# Fitting a nanobody to a DUF2188 domain-containing protein

A protein face that mixes exposed hydrophobic side chains with charged and polar groups poses a double problem. A binder gains by covering the greasy patches, but each polar group it buries along the way loses contact with water and needs a new partner. The target here, a DUF2188 domain-containing protein from the Terrabacteria group, presents such a face across its strands and adjoining loops. The binder is a nanobody (VHH) of 123 residues.

Target sequence: MAPSFEVWQSPGGKRWAGEDQEEAMLVARRSRRAGTVTELAEVFNPSGELRLRRLAHFDDRVRADRPL

Starting nanobody: DVQLVESGGGLVQAGGSLRLSCAASGFTVSDNSMYWGRQAPGKGREWVSGIIAHGGRTYYASSVKGRFTISRDNAKNTLYLQMNNLKPEDTALYYCATVQPGGSGYGPPSLYWGQGTQVTVSS

The two are predicted to dock like this:
């Protein structure tokens, strides 16, 4: 199986899916926004079993000195 | 809530055909990459086929390529697997899957699997 890649953002949900890792990373970086967590994941099957691993994790949540 | 319900499995003779369905709720099938996997007795769950959300490009394991076709019906929010020229080695519990966010919404994304539908191919 060719690997596939997904860009997820919390809050917000899925931002992108495709098969090009370089494009996926570009989208992940461009999707970064204050107050969000942006992740790039790879869906692959190294032993024939479908698996998912995280390739990038950008935690851009707003820092607050006090909770709301 | 996200739910995946597979159906369409059964007993079929070698050379026969079946179409599996995966009814999805809690998300839009066309907005998500969707996958079929299968698990034969005593083995791990193996990838069978996938369809990518954007562009709808399809992929197949070498063991099923040319015999199986993945598709979706956006109006019914349903994923399909057309299985032709079935062989005894295709006997397995078939699952659909998609990637979903982790628990609190800030955990890493993970694979969410349905409950499966049994396909049994007799010689």
């Amino acid at each position: 199986m060719a690997p596939s890649f997904e860009v997820w953002q919390s809050p917000g949900g899925k931002r992108w899916a495709g098969e090009d890792q370089e494009e996926a990373m570009l989208v992940a970086r461009r999707s970064r926004r204050a107050g969000t967590v942006t992740e790039l994941a790879e869906v692959f099957n190294p032993s024939g079993e479908l698996r998912l691993r995280r390739l990038a994790h950008f935690d851009d949540r707003v820092r607050a000195d006090r909770p709301l | 809530d996200v739910q995946l319900v597979e159906s369409g499995g059964g007993l079929v003779q070698a050379g026969g055909s079946l179409r599996l369905s995966c009814a999805a709720s809690g998300f839009t099938v066309s907005d998500n990459s969707m996958y079929w996997g299968r698990q034969a007795p005593g083995k791990g769950r193996e990838w069978v086929s996938g369809i990518i959300a954007h562009g709808g490009r399809t992929y197949y394991a070498s063991s099923v390529k040319g015999r199986f076709t993945i598709s979706r019906d956006n109006a019914k929010n349903t994923l399909y697997l057309q299985m032709n020229n079935l062989k005894p080695e295709d006997t397995a519990l078939y699952y659909c899957a998609t990637v979903q966010p982790g628990g609190s919404g800030y955990g890493p994304p993970s694979l969410y699997w349905g409950q499966g539908t049994q396909v049994t191919v007799s010689s």

All structures and outcomes described here are computed predictions, and none has been measured in an experiment. Residues are numbered sequentially along each chain, not by an antibody convention. Each design is made from the best one so far, called the baseline, and compared with it.

## Design 1: Tyr59 to Ile

Tyr59, in the binder's CDR2, rests against target Ala2 and forms a hydrogen bond with target Glu19. The bottom line on changing it to Ile is that predicted binding is essentially unaffected.

Ile59 only grazes those residues, and binder Tyr106 loses its contact with target Val37. The tyrosine's hydrogen bond apparently adds little in this setting. The starting design remains the baseline.

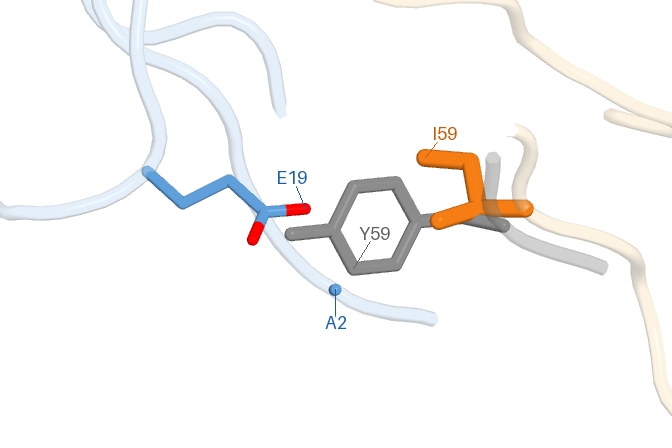
Tyr59 to Ile beside target Ala2 and Glu19, with the old side chain in gray, the new one in orange and target residues in blue. The close-ups each come from a single predicted structure, whose polar contacts are dashed; a bond that most other predictions lack is treated as absent in the text.

## Design 2: His54 to Arg and Arg57 to Lys

Both edits lie in CDR2, where His54 brushes target Ala17 and Arg57 lies against target Glu19 in a salt bridge. Together, His54 to Arg and Arg57 to Lys leave predicted binding about unchanged.

The variant cannot be placed reliably on the target, so contacts do not explain the result. Neither edit is kept.

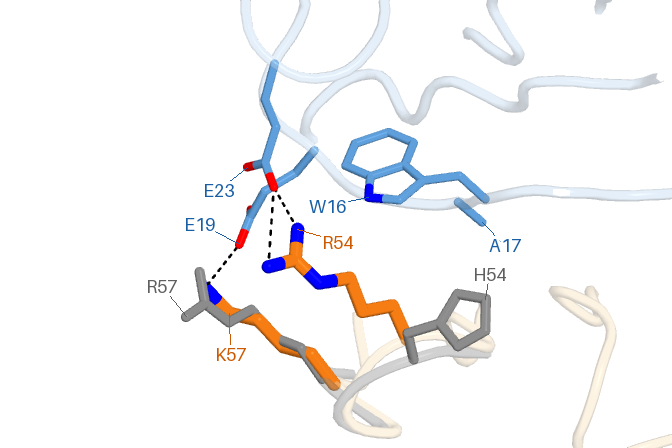
His54 to Arg and Arg57 to Lys, with target Trp16, Ala17, Glu19 and Glu23.

## Design 3: Gly103 to Ser

Consider Gly103 to Ser, at a CDR3 position with no lasting contact with the target. Relative to the baseline, computed affinity is neither appreciably raised nor lowered.

The serine finds no steady partner either, which suggests that a small side chain is tolerated here but has nothing to do. Gly103 stays.

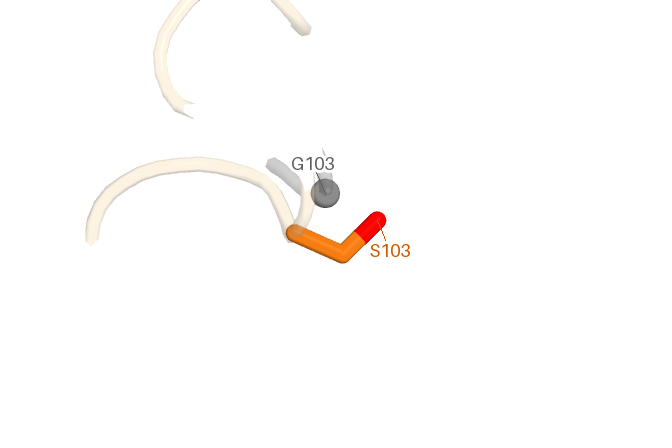
Gly103 to Ser, with no target residue near enough to be drawn.

## Design 4: Ser33 to Asn

Ser33, in CDR1, makes only glancing contact with target Glu6, Lys14 and Ala17. It seems from the predictions that the Ser33 to Asn variant binds the target far more strongly than the baseline.

Asn33 forms hydrogen bonds with target Glu6 and the backbone of target Phe5. Binder Ala53 also settles against target Ala17, while binder Trp47 and Leu111 lose contact with target Asn45 and Leu52, respectively. Asparagine reaches farther than serine, and its amide can both donate and accept hydrogen bonds, so it likely satisfies polar groups that serine serves poorly. This design becomes the baseline.

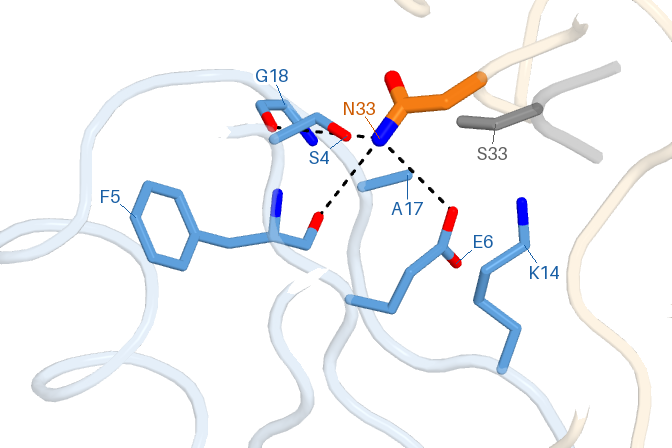
Ser33 to Asn among target Ser4, Phe5, Glu6, Lys14, Ala17 and Gly18.

## Design 5: Asn32 to Trp

The neighboring CDR1 residue, Asn32, forms a hydrogen bond with target Lys14. Asn32 to Trp probably impairs binding, and the predicted loss is large.

Trp32 lies against target Arg15, and the nanobody shifts on the target. Some contacts appear, including a hydrogen bond from binder Tyr35 to target Glu6. However, binder Asn33 loses its bond to the target's Phe5 backbone, Tyr35 loses target Ser4, and binder Ile52 leaves target Gly18. The bulky indole appears to fit only at the expense of the surrounding interface. The edit is dropped.

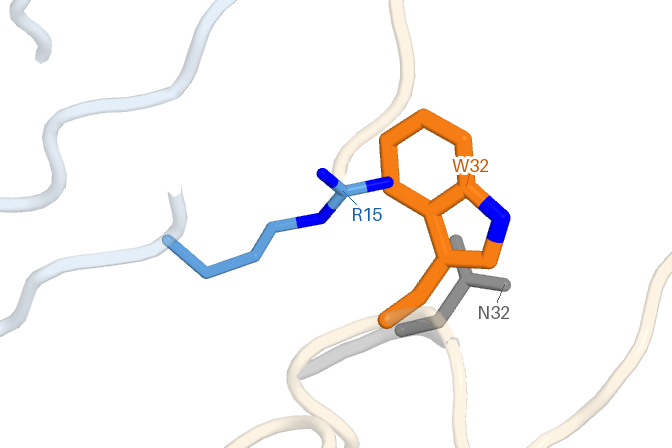
Asn32 to Trp near target Arg15, with the old binder laid onto the new pose.

## Design 6: Leu111 to Met

Leu111, in CDR3, sits against target Leu50 and Arg51. The bottom line on Leu111 to Met is much poorer predicted binding.

No dependable bound arrangement emerges, so any explanation is tentative. Methionine is also hydrophobic, but its flexible, unbranched chain may fill this space less well than leucine does. Leu111 is retained.

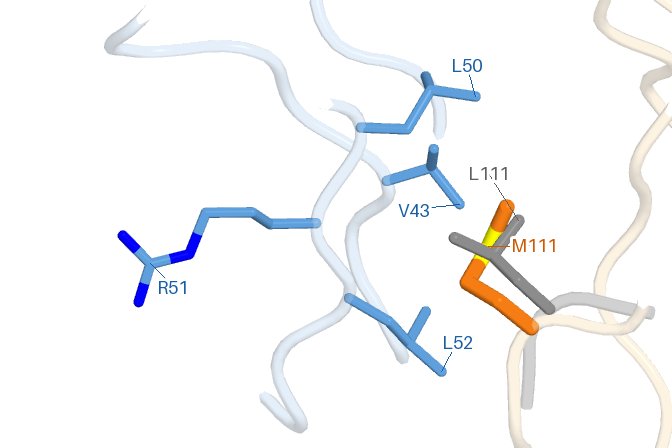
Leu111 to Met, with target Val43, Leu50, Arg51 and Leu52.

## Design 7: Asn33 to Pro

In the baseline, binder Asn33 bonds to target Glu6 and the backbone of target Phe5. Asn33 to Pro greatly weakens predicted binding to the target.

Where this variant would sit is uncertain. Proline has no polar side chain to replace the amide, and its ring restricts the backbone, so it may both remove hydrogen bonds and distort CDR1. The baseline stands.

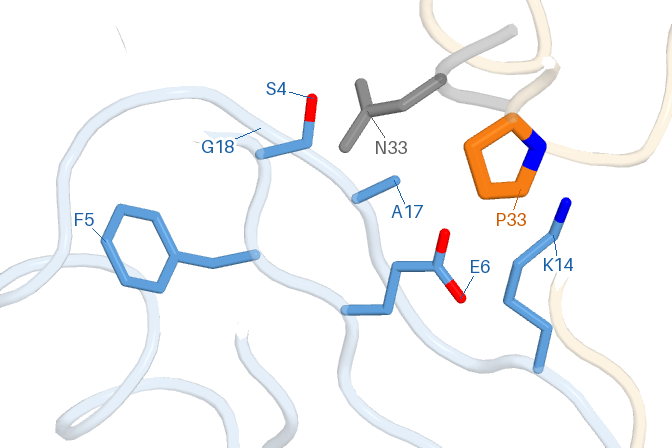
Asn33 to Pro, with target Ser4, Phe5, Glu6, Lys14, Ala17 and Gly18.

## Design 8: Asn32 to Glu

Consider Asn32 to Glu, which puts a negative charge where the binder has a neutral hydrogen bond to target Lys14. Relative to the baseline, predicted affinity is lowered.

Glu32 lies along Lys14 and forms a salt bridge with it, but also comes close to target Glu6. Repulsion between the carboxylates, along with the cost of drawing a charge out of water, plausibly outweighs the attraction. A new charge has to suit all of its neighbors. The edit is not kept.

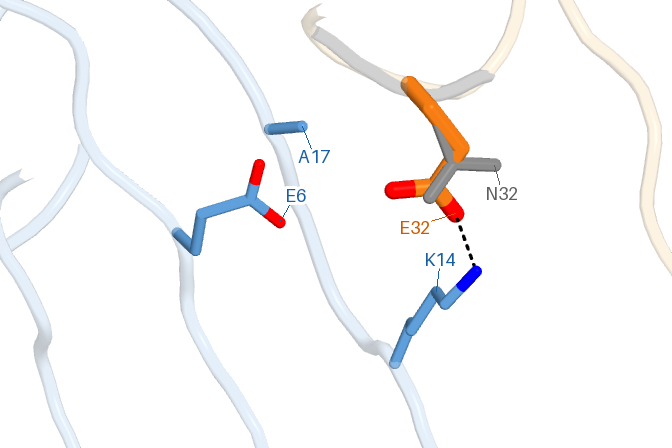
Asn32 to Glu beside target Glu6, Lys14 and Ala17.

## Design 9: Tyr35 to Gln

Tyr35, in CDR1, forms a hydrogen bond with target Ser4 and presses against target Val43 and Leu50. Judging by the predictions, Tyr35 to Gln probably impairs binding severely.

The modelled complex is too uncertain to supply new contacts. Glutamine can form hydrogen bonds, but it is shorter than tyrosine and presumably cannot cover the hydrophobic patch as the ring does. Tyr35 stays.

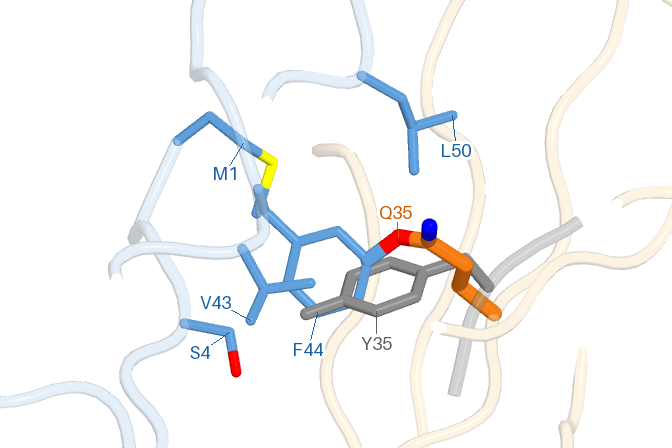
Tyr35 to Gln, with target Met1, Ser4, Val43, Phe44 and Leu50.

## Design 10: Asn33 to Tyr

This edit puts an aromatic ring in place of the binder amide that bonds to target Glu6 and the Phe5 backbone. The bottom line on Asn33 to Tyr is far poorer computed binding.

The variant has no well-defined position on the target. Tyrosine is likely too large for the space, with its hydroxyl too far out to stand in for the amide. Asn33 is retained.

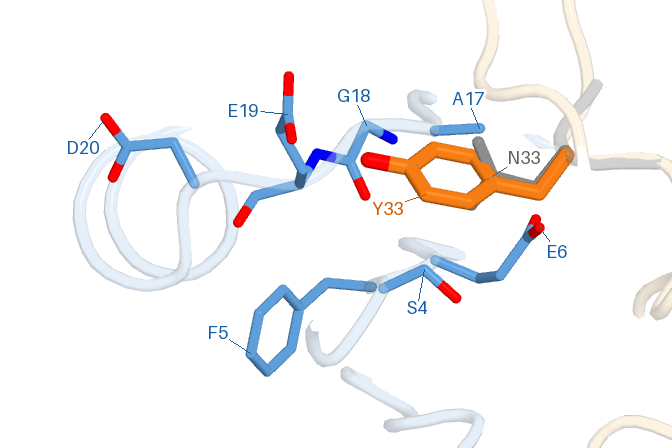
Asn33 to Tyr, with the variant laid onto the earlier design's pose near target Phe5, Glu6, Ala17, Gly18 and Glu19.

## Design 11: Asn32 to Ser and Pro101 to Arg

Binder Asn32 bonds to target Lys14, while Pro101, in CDR3, rests on target Trp8. Together, Asn32 to Ser and Pro101 to Arg strengthen predicted binding to the target.

Ser32 preserves the hydrogen bond to Lys14. Arg101 still lies on Trp8, and it also reaches target Ser10 and bonds to the backbone of target Gln9. Elsewhere, binder Asn33 gains contact with target Ala17, and binder Leu111 regains target Leu52. Arginine may suit this spot because its long chain can cover a ring while its tip finds a backbone carbonyl. Neither edit is tested alone, however, so the credit belongs to the pair. Both enter the new baseline.

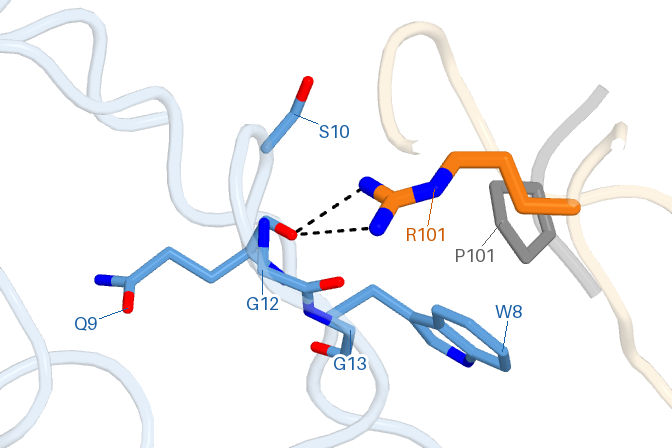
Pro101 to Arg beside target Trp8, Gln9, Ser10, Gly12 and Gly13.

## Design 12: Leu111 to Val

Consider Leu111 to Val, which shortens a binder side chain that now touches target Leu50, Arg51 and Leu52. Relative to the baseline, modelled affinity is lowered.

Val111 reaches only Leu50. A hydrogen bond that binder Asn33 makes to the backbone of target Gly18 in this baseline also disappears. Valine seems too short to span the patch, and since methionine also fares poorly, shape probably matters here as well as hydrophobicity. Leu111 stays.

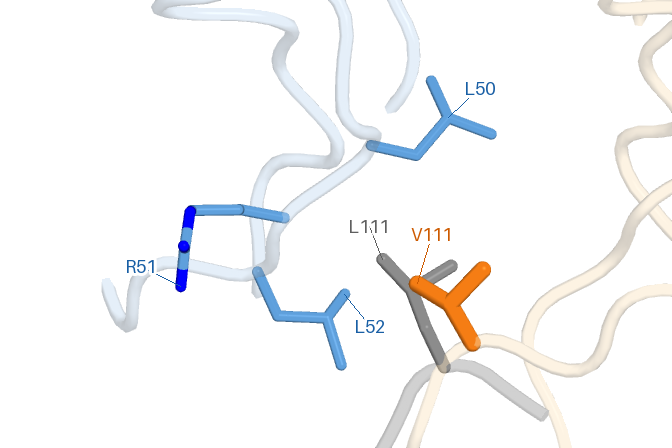
Leu111 to Val beside target Leu50, Arg51 and Leu52.

## Design 13: Asn33 to Ser

Binder Asn33 now bonds to target Glu6 and the backbones of target Phe5 and Gly18, and touches target Ala17. It seems from the modelling that the Asn33 to Ser variant, which restores the starting residue, binds far less strongly than the baseline.

Ser33 holds on to Glu6 alone. Binder Ser32 loses its bond to target Lys14, and binder Ile52 parts from target Gly18 and Glu19, although binder Tyr106 gains contact with target Ser10. This suggests that asparagine both grips the target backbone and steadies nearby contacts. The baseline is unchanged.

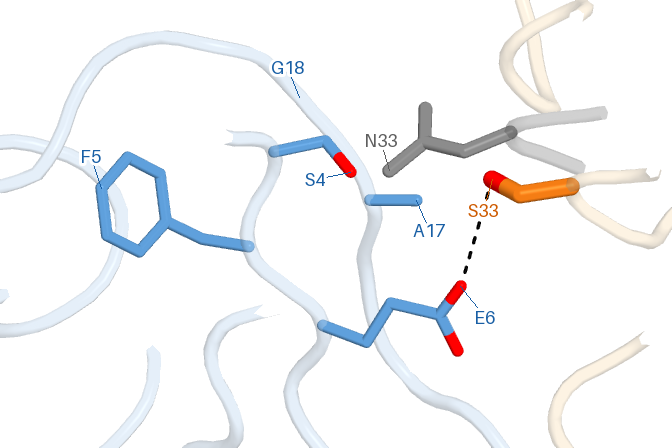
Asn33 to Ser among target Ser4, Phe5, Glu6, Ala17 and Gly18.

## Design 14: Asn33 to Ser and Pro109 to Ile

Here Asn33 to Ser, at the position bonded to target Phe5, Glu6 and Gly18, is combined with Pro109 to Ile, at a CDR3 position resting on target Trp8. The pair probably impairs binding, by a wide margin in the predictions.

Ile109 touches target Trp8 and Ala41 and makes a backbone hydrogen bond to target Glu39. Binder Tyr59 and Tyr106 also gain contacts. Ser33, however, only skims the target, and binder Ala53 loses target Ala17. Because Asn33 to Ser is very costly alone, it could account for the result, and the effect of Ile109 itself remains unknown. Neither edit is carried forward.

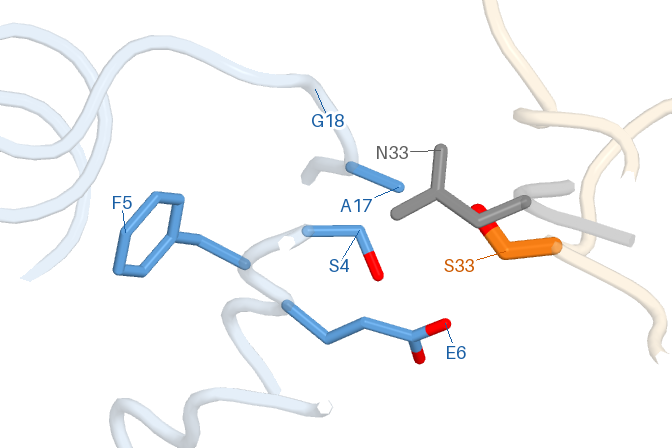
The Asn33 to Ser edit of this pair, with target Ser4, Phe5, Glu6, Ala17 and Gly18.

## Design 15: Tyr35 to Ile

Binder Tyr35 still bonds to target Ser4 and covers target Val43 and Leu50. The change from Tyr35 to Ile is expected to weaken binding sharply.

The variant's placement is unresolved, so the reason must be inferred. Isoleucine is hydrophobic but has no polar tip, whereas glutamine is polar but offers little nonpolar surface. The losses with both suggest that this position needs tyrosine's combination of reach, ring and hydroxyl. Tyr35 is kept.

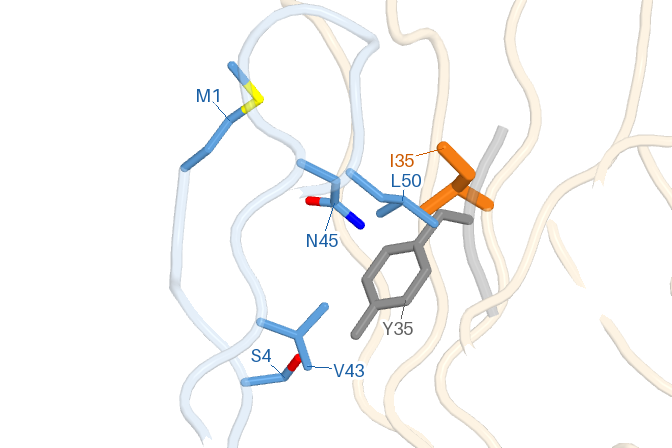
Tyr35 to Ile, with target Met1, Ser4, Val43, Asn45 and Leu50.

## Design 16: Gly55 to Ser

Gly55, in CDR2, has no persistent contact with the target. The bottom line on Gly55 to Ser is improved predicted binding.

Ser55 only brushes target Glu19, and binder Asn33 loses its contact with target Ala17, so the contacts do not explain the gain. Serine might make the loop less flexible, but that is conjecture. The edit joins the baseline.

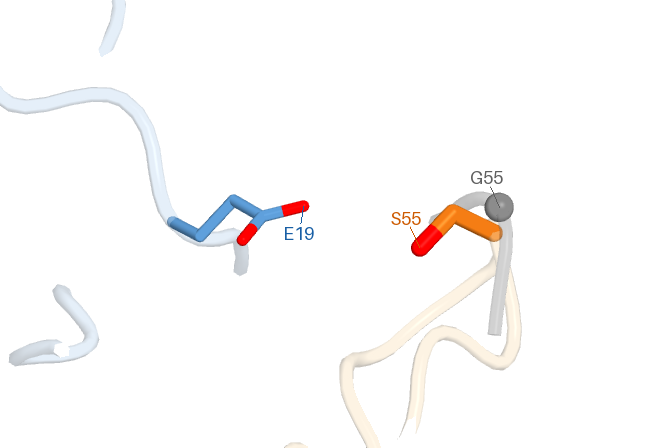
Gly55 to Ser near target Glu19.

## The combined edits: Asn32 to Ser, Ser33 to Asn, Gly55 to Ser and Pro101 to Arg

Design 16 is the best overall. It is predicted to bind far better than the starting nanobody, and its interface is modelled with confidence.

Final nanobody: DVQLVESGGGLVQAGGSLRLSCAASGFTVSDSNMYWGRQAPGKGREWVSGIIAHSGRTYYASSVKGRFTISRDNAKNTLYLQMNNLKPEDTALYYCATVQRGGSGYGPPSLYWGQGTQVTVSS

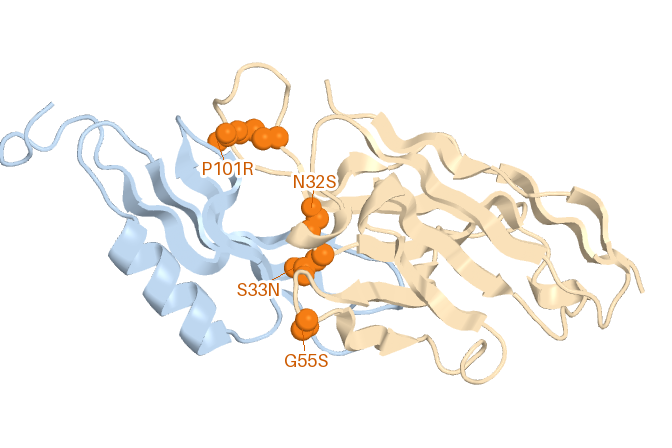
The whole final complex, with the target in pale blue, the binder in pale orange and the side chains that differ from the start as orange spheres.

## What this target wants from a binder

The predictions favor closely fitted hydrogen bonds beside a well-covered hydrophobic patch. The clearest preferences are for Asn at binder position 33, bonding to target Glu6 and the Phe5 backbone; Tyr at 35, linking target Ser4 with Val43 and Leu50; and Leu at 111, spanning target Leu50 to Leu52. Binder Trp47, Val99 and Trp113 also cover this patch, though no edit tests them.

Around this core, the predictions favor a small, neutral Ser32 facing target Lys14, taken together with a long Arg101 over target Trp8, and they prefer Ser to Gly at position 55. Binder positions 54, 57, 59 and 103 appear tolerant of the edits tried in the starting design.

The predictions argue against a bulky ring or negative charge at binder position 32, a shorter, rigid or aromatic replacement at 33, loss of the phenol at 35, and a shorter or unbranched side chain at 111. Added contacts elsewhere are not expected to make up for disturbing the core.